# Varying a nanobody against a Leptospira protein

The starting design is a nanobody that sits against a Leptospira protein of the polyketide cyclase/dehydrase and lipid transport family, using all three CDR loops and part of its framework. Nothing here was made or tested; all structures and binding effects are predictions.

Target sequence: MSKTKNTKHISVTIPVAQKVAYEYLSEPKYFPEWASGLCKSISPLGNGEWSIDSPMGQLTAKFTDTNPYGILDHYVIFSPENISYNPLRIIENGEGSELIFTLFQTEGMTPEKFEEDSDWIKKDLEELKGILINKFAH

Starting design: EVQLLESGGGEVQPGGSLRLSCAASGFTLSQYFMHWYRQAPGKQREWVSTITYQGATWYAESVKGRFTISRDNAKNTLYLQMSSLRAEDTAVYYCARSPSWNINHLVWGQGTLVTVKP

Here is the predicted structure of the unmutated complex.
């Protein structure tokens, strides 16, 4: 049985209703707008998979189906042996929402790198918050 | 201070070989994704190859089978072995670092020129 990994949950509070934010974030066609560091454009491949035009060449993404639970988990597939799992959730917080990313410390990752990655994810979530506010808040 | 210094560029005949090096300082190379990019005159910078911190590699279709990315973690150095070189491989080659699959946070080297004579 493999050992559990060290984990951080990184979150931001967003003054946009959860349903509104989820409807935007769950649509793969909008992925280039909020994941622009990875995705320049996206097109369907079928079977729930999407082709991503990225600065590192063509990649494949797989998204969680539309659901009532705020689940936005997705996978970025670089090769059969290199798959990035991105656990992402959005839940109600009063009239707004809370966006939560879960980061795992993978094997061989130093504690210093793990902290750096956590800081970068927080910055990325703050950027995404700004996008949602600009689109959907007054 | 984080730095990437490329070397090994030069002039070569078609069909020839070159090995590019990228010396990394200020960080542990094996903790990051490392990339080679290139920019031909008048063109946009394009991705060439990547090695993950786990050692997995992949390549742009235009160089697959001819170029090999590798690293020496003890020397904190990234390499690009280029063979069967063609005129269209003429470009400035750049070493780059990213923290992971998300490349929003790339750090670039200064580049090394490779010229394949017609």
């Amino acid at each position: 049985m493999s050992k559990t990994k060290n984990t951080k949950h990184i979150s931001v509070t967003i003054p946009v209703a959860q349903k509104v934010a989820y409807e935007y974030l769950s649509e793969p066609k909008y992925f280039p707008e909020w994941a622009s560091g990875l995705c320049k454009s996206i097109s369907p491949l079928g079977n729930g998979e999407w082709s991503i035009d990225s600065p590192m060449g063509q990649l494949t993404a797989k998204f969680t189906d539309t659901n009532p639970y705020g689940i936005l988990d997705h996978y970025v597939i670089f090769s059969p042996e290199n798959i990035s799992y991105n656990p992402l959730r959005i839940i109600e917080n009063g009239e707004g929402s809370e966006l939560i990313f879960t980061l795992f410390q993978t094997e061989g990752m130093t504690p210093e790198k793990f902290e750096e990655d956590s800081d970068w994810i927080k910055k990325d979530l703050e950027e995404l918050k700004g996008i949602l506010i600009n689109k959907f808040a007054h | 201070e984080v730095q990437l210094l490329e070397s090994g560029g030069g002039e070569v005949q078609p069909g020839g070989s070159l090995r590019l090096s990228c010396a990394a300082s200020g960080f542990t190379l094996s903790q990051y994704f490392m990339h080679w990019y290139r920019q031909a005159p008048g063109k946009q910078r394009e991705w060439v190859s990547t090695i993950t911190y786990q050692g997995a590699t992949w390549y742009a279709e235009s160089v697959k089978g001819r170029f090999t990315i590798s690293r020496d973690n003890a020397k904190n150095t990234l390499y690009l072995q280029m063979s069967s070189l063609r005129a269209e491989d003429t470009a400035v080659y750049y070493c780059a670092r990213s923290p992971s699959w998300n490349i929003n946070h790339l750090v670039w080297g200064q580049g090394t020129l490779v010229t394949v004579k017609p």

Numbering runs sequentially along each chain, without an antibody scheme. In CDR1, Gln31 hydrogen-bonds to the target loop at Gly108 and Thr110, while Tyr32 meets the adjoining helix at Lys113 and Glu116. CDR2 rests Trp58 on target Phe78, a strand residue. CDR3 stretches from the target's helical Trp120 and Asp124 to its loop residues Gly37, Pro55 and Met56.

## 1. What do Trp58Val and Trp101Phe do together?

The mutant outperforms the start in silico and becomes the working design. Val58 still touches target Phe78, while Phe101, in CDR3, keeps target Phe78 and Ser84 and adds Met56. Smaller side chains may fit better around Phe78, though neither edit can be credited alone.

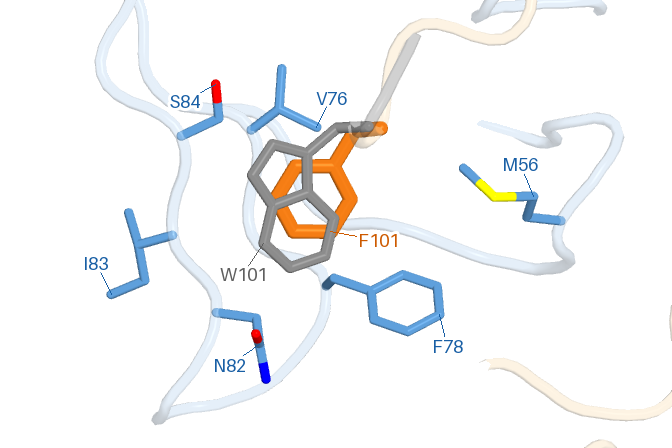
Trp101Phe, with the old side chain gray, the new one orange, and target residues including Met56, Phe78 and Ser84 blue. Only one of the repeated predictions is pictured each time, with dashes for its possible hydrogen bonds; the text goes by what most predictions agree on, which may be fewer bonds.

## 2. How does Gln31Val fare?

It is expected to hurt badly. Valine keeps the backbone hydrogen bond to target Lys113, but its nonpolar side chain cannot reproduce glutamine's bonds to Gly108 and Thr110. Those bonds probably anchor CDR1 to this target loop.

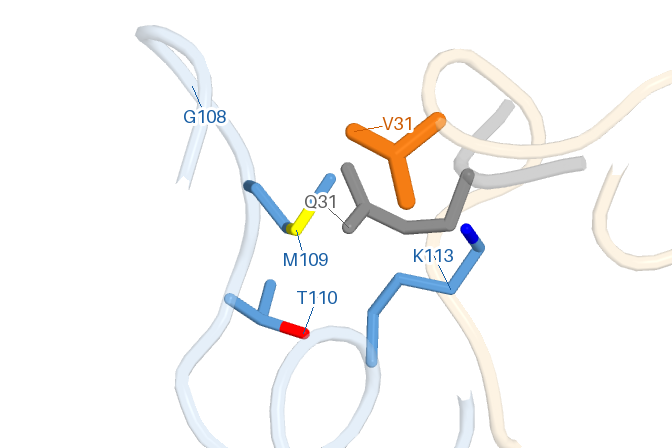
Gln31Val beside target Gly108, Thr110 and Lys113.

## 3. What follows from Tyr32His with Phe33Gln?

This CDR1 mutant underperforms severely in silico. Tyr32 had rested against target Lys113 and Trp120 and hydrogen-bonded to Glu116, whereas binder Phe33 had no consistent partner. The mutant cannot be placed reliably, so its contacts offer no explanation.

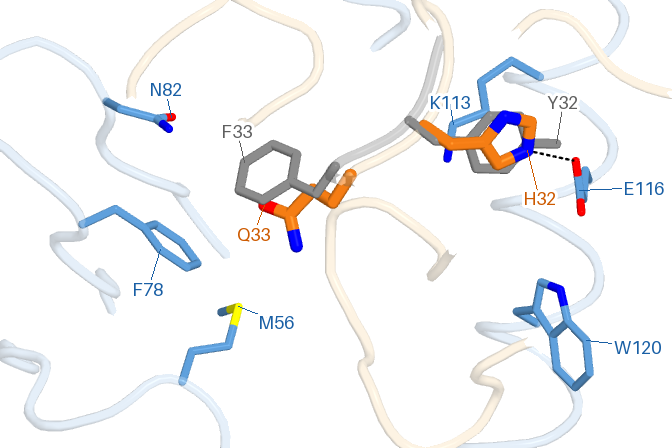
Tyr32His and Phe33Gln near target Phe78, Lys113, Glu116 and Trp120.

## 4. What about Val58Leu with Asn102Asp?

The prediction is essentially unchanged, and neither edit is kept. Leu58 touches target Phe78 as valine did. In CDR3, Asp102 meets target Gly37 but trades a hydrogen bond to Asp124 for a negative charge beside that acidic residue. A gain and a loss might be cancelling.

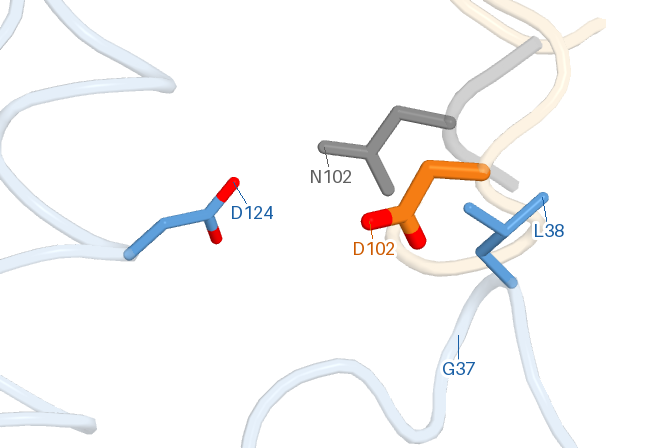
Asn102Asp among target Gly37, Leu38 and Asp124.

## 5. Does Phe101Tyr make a difference?

It runs level with the working design in silico, so Phe101 stays. The added hydroxyl hydrogen-bonds to target Asn86, and the ring leaves Met56 for Leu38 and Val76 while keeping Phe78 and Ser84. This part of the target appears to accept either ring.

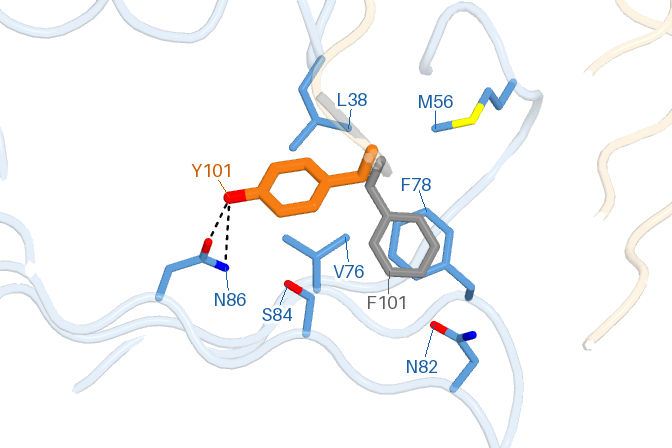
Phe101Tyr with target Leu38, Met56, Val76, Phe78 and Asn86.

## 6. How do Val58Ile and Asn102His perform together?

The pair is predicted to be neutral and is set aside. Ile58 preserves the contact with target Phe78, but His102 only grazes target Asp124, where asparagine made a hydrogen bond. New contacts elsewhere, such as binder Tyr53 against target Met109, may compensate.

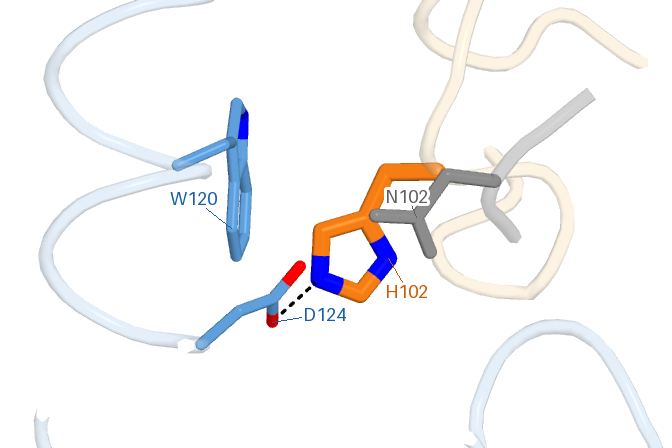
Asn102His beside target Trp120 and Asp124.

## 7. What does Ile103Thr change?

Expected binding hardly moves, and isoleucine remains. At this CDR3 position, Ile103 lies against target Gly37 and Pro55. Threonine keeps the Pro55 contact and hydrogen-bonds to Gly37 through both backbone and side chain, perhaps an even exchange for lost nonpolar surface.

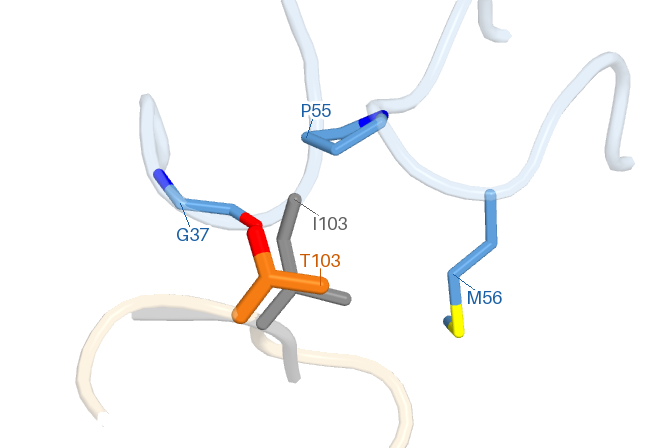
Ile103Thr against target Gly37, Pro55 and Met56.

## 8. Where does Gln31Ser with Thr50Tyr lead?

The mutant underperforms by a wide margin in silico. Ser31 touches target Lys113 but loses glutamine's hydrogen bonds, probably because it is too short. In CDR2, Tyr50 adds contact with target Met56 and a bond to the Phe78 backbone, while binder Val58 loses Phe78. Either edit could contribute, though Gln31Val casts suspicion on position 31.

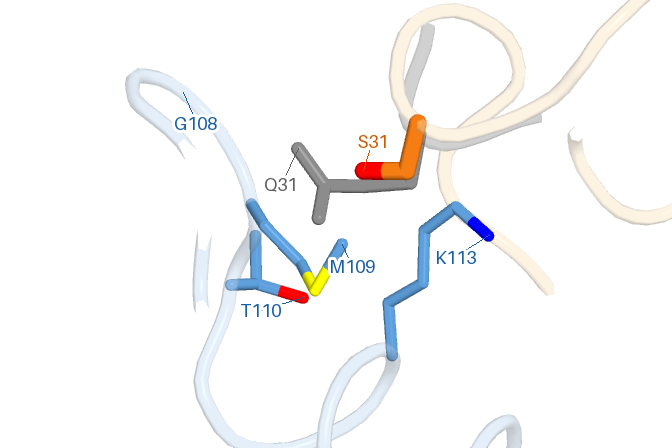
Gln31Ser near target Gly108, Thr110 and Lys113.

## 9. What is the effect of Tyr32Arg?

The edit is expected to hurt. Arginine forms a salt bridge with target Glu116 but gives up tyrosine's packing against Lys113 and Trp120. A charge pair apparently cannot replace the ring on this helix.

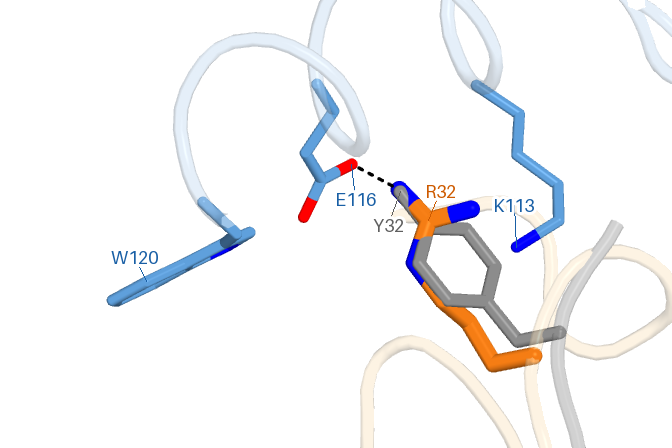
Tyr32Arg facing target Lys113, Glu116 and Trp120.

## 10. How does Tyr32Trp with Ser100Tyr compare?

It underperforms the working design in silico. Trp32 lies against target Lys113 and Glu116 without tyrosine's hydrogen bond. In CDR3, Tyr100 bonds to target Asp124, where serine had no regular contact. The loss at position 32 may outweigh that addition, but the edits are not separated.

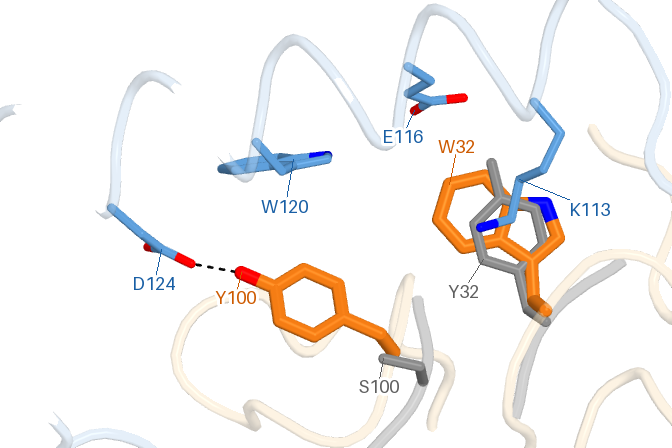
Tyr32Trp and Ser100Tyr along target Lys113, Glu116, Trp120 and Asp124.

## 11. What comes of Pro99Trp with Ile103Leu?

Together they are expected to help greatly, and both enter the working design. Pro99 had packed only against target Trp120, whereas Trp99 also covers Asp117 and Ile121. Leu103 makes a backbone hydrogen bond with target Gly37 and rests on Pro55 and Met56. Fuller CDR3 coverage of helix and loop is a plausible cause.

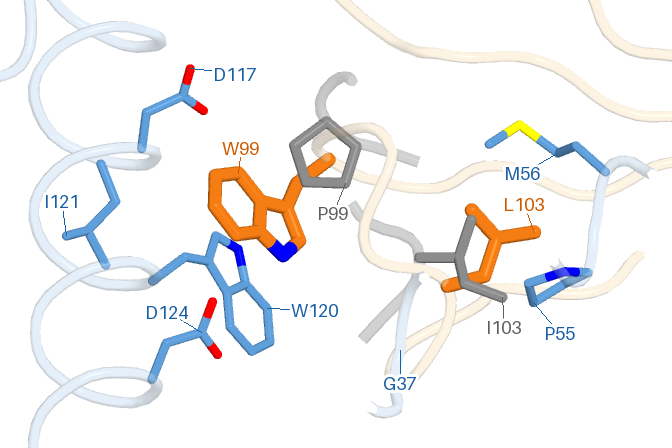
Pro99Trp and Ile103Leu with target Gly37, Met56, Asp117, Trp120 and Ile121.

## 12. What happens with Trp99Pro alone?

Restoring proline underperforms in silico. Tryptophan's broad contact with the target helix shrinks to a brush with Asp117, and binder Leu103 loses its backbone bond to target Gly37. This isolates a predicted benefit from Trp99, likely owed to its large, flat ring.

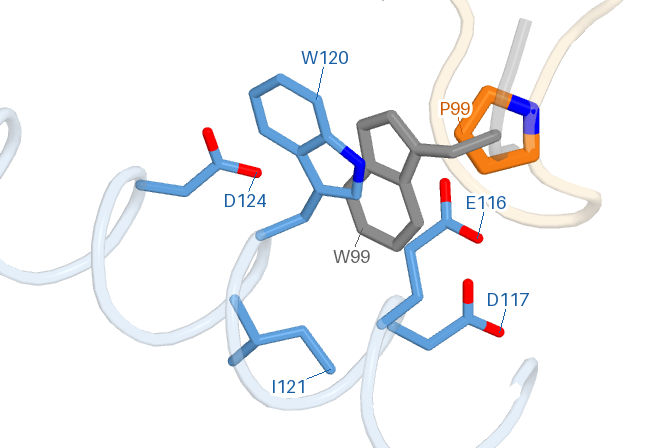
Trp99Pro beside target Asp117, Trp120 and Ile121.

## 13. How does the design respond to Leu103Pro?

Predicted binding drops sharply. Proline has no backbone NH to donate, and both the hydrogen bond with target Gly37 and the Met56 contact disappear. Isoleucine also lacked that bond, so proline's rigid ring may carry a further cost by distorting CDR3.

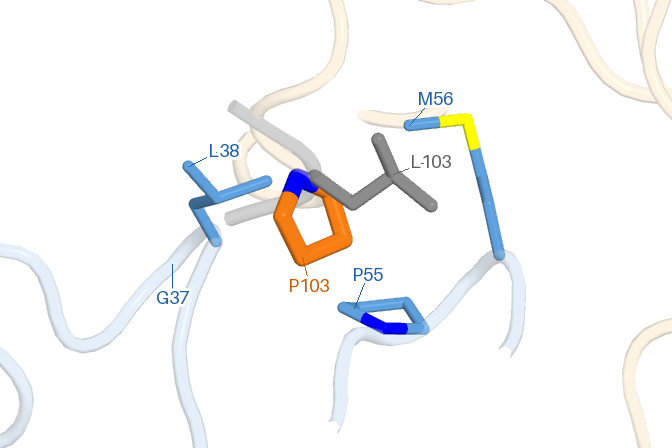
Leu103Pro near target Gly37, Pro55 and Met56.

## 14. What does Tyr32Arg do in this background?

Here it is expected to hurt severely. The salt bridge with target Glu116 forms again, but the ring's packing is gone and arginine's positive charge sits near target Lys113. That repulsion may explain the larger penalty.

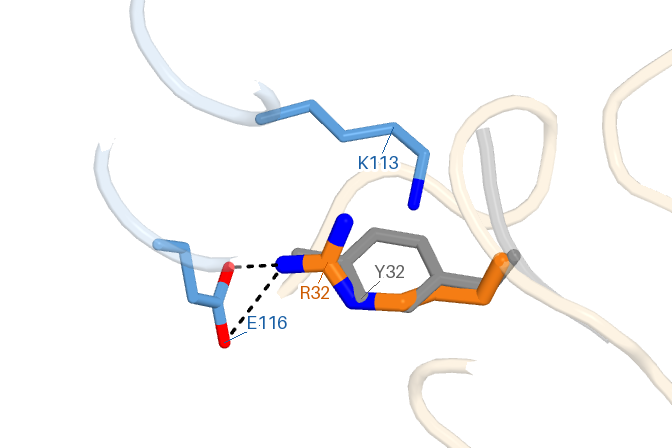
Tyr32Arg with target Lys113 and Glu116.

## 15. How does Val58Leu fare by itself?

The mutant outperforms in silico and becomes the working design. Val58 had been only just reaching target Phe78, while the longer leucine settles against Met56, Leu59 and Phe78. Its extra reach seems to suit this hydrophobic patch.

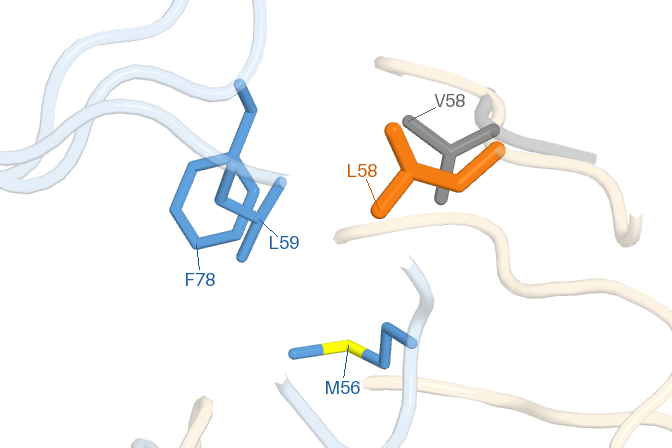
Val58Leu among target Met56, Leu59 and Phe78.

## 16. What results from Trp99Pro with Leu103Val?

The combination is expected to hurt. Pro99 keeps target Trp120 but releases Asp117 and Ile121. Val103 retains the backbone bond with target Gly37 but no longer reaches Met56. Both edits thin the packing, though Trp99Pro alone might account for the result.

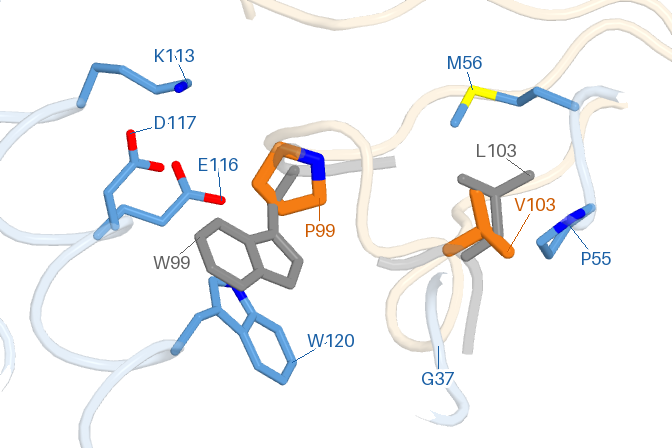
Trp99Pro and Leu103Val with target Gly37, Met56, Asp117 and Trp120.

## 17. What about Tyr32Glu with Trp99Gln?

In silico, this mutant underperforms heavily. Glu32 forms a salt bridge with target Lys113 but sits near the like-charged Glu116, mirroring arginine's problem. Gln99 holds target Trp120 while losing Asp117 and Ile121. Both edits plausibly contribute.

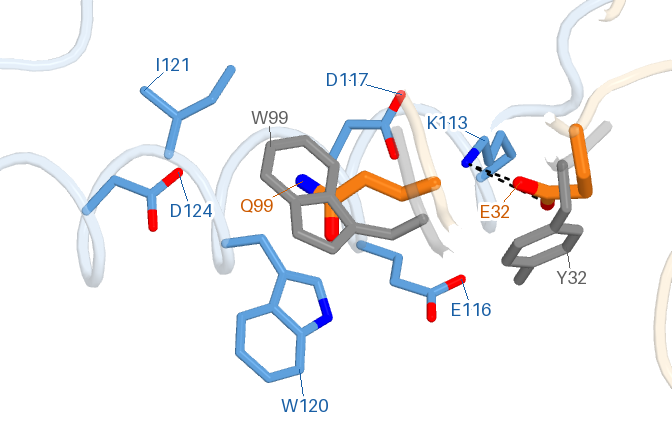
Tyr32Glu and Trp99Gln along target Lys113, Glu116, Asp117, Trp120 and Ile121.

## 18. What does Asn102Ser do?

It is expected to hurt a great deal. The shorter serine scarcely reaches target Asp124, losing asparagine's hydrogen bond, and binder Leu58 slips off target Met56 and Leu59. The mutants carrying Asp102 or His102 lost that bond with no net penalty, so the bond alone does not clearly explain this result.

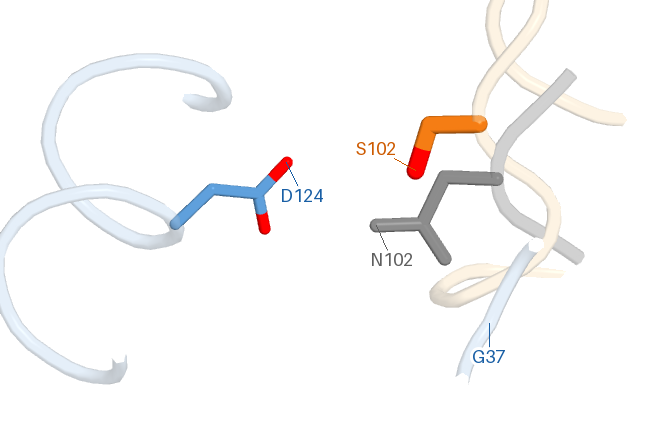
Asn102Ser beside target Gly37 and Asp124.

## What this target wants from a binder

The best design is mutant 15, which far outperforms the start in silico and has a confidently modelled interface. Relative to the start, it carries Trp58Leu, Pro99Trp, Trp101Phe and Ile103Leu.

Final sequence: EVQLLESGGGEVQPGGSLRLSCAASGFTLSQYFMHWYRQAPGKQREWVSTITYQGATLYAESVKGRFTISRDNAKNTLYLQMSSLRAEDTAVYYCARSWSFNLNHLVWGQGTLVTVKP

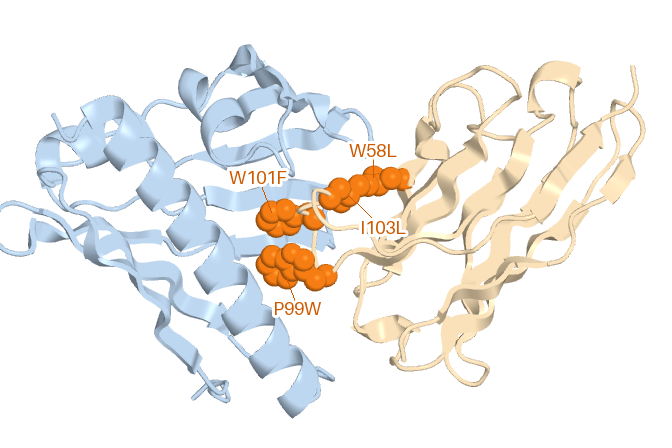
The whole final complex, with the target pale blue, the binder pale orange, and side chains that differ from the start as orange spheres.

In CDR1, the predictions favor a long, polar glutamine at position 31 to reach the target backbone at Gly108 and Thr110. At position 32 they favor tyrosine, whose neutral ring lies against target Lys113 while its hydroxyl bonds to Glu116. Farther along that helix, they prefer a broad tryptophan at binder position 99, and asparagine at 102 is the safest partner for target Asp124.

Around the target's Met56 and Phe78, the predictions favor hydrophobic side chains of moderate size: leucine at binder position 58, phenylalanine or tyrosine at 101, and leucine at 103, although the benefit of that last leucine over isoleucine is never isolated.

They disfavor short side chains at binder position 31, serine at 102, proline at 99 or 103, and a charge at 32, where attracting one of the target's neighboring charges risks repelling the other.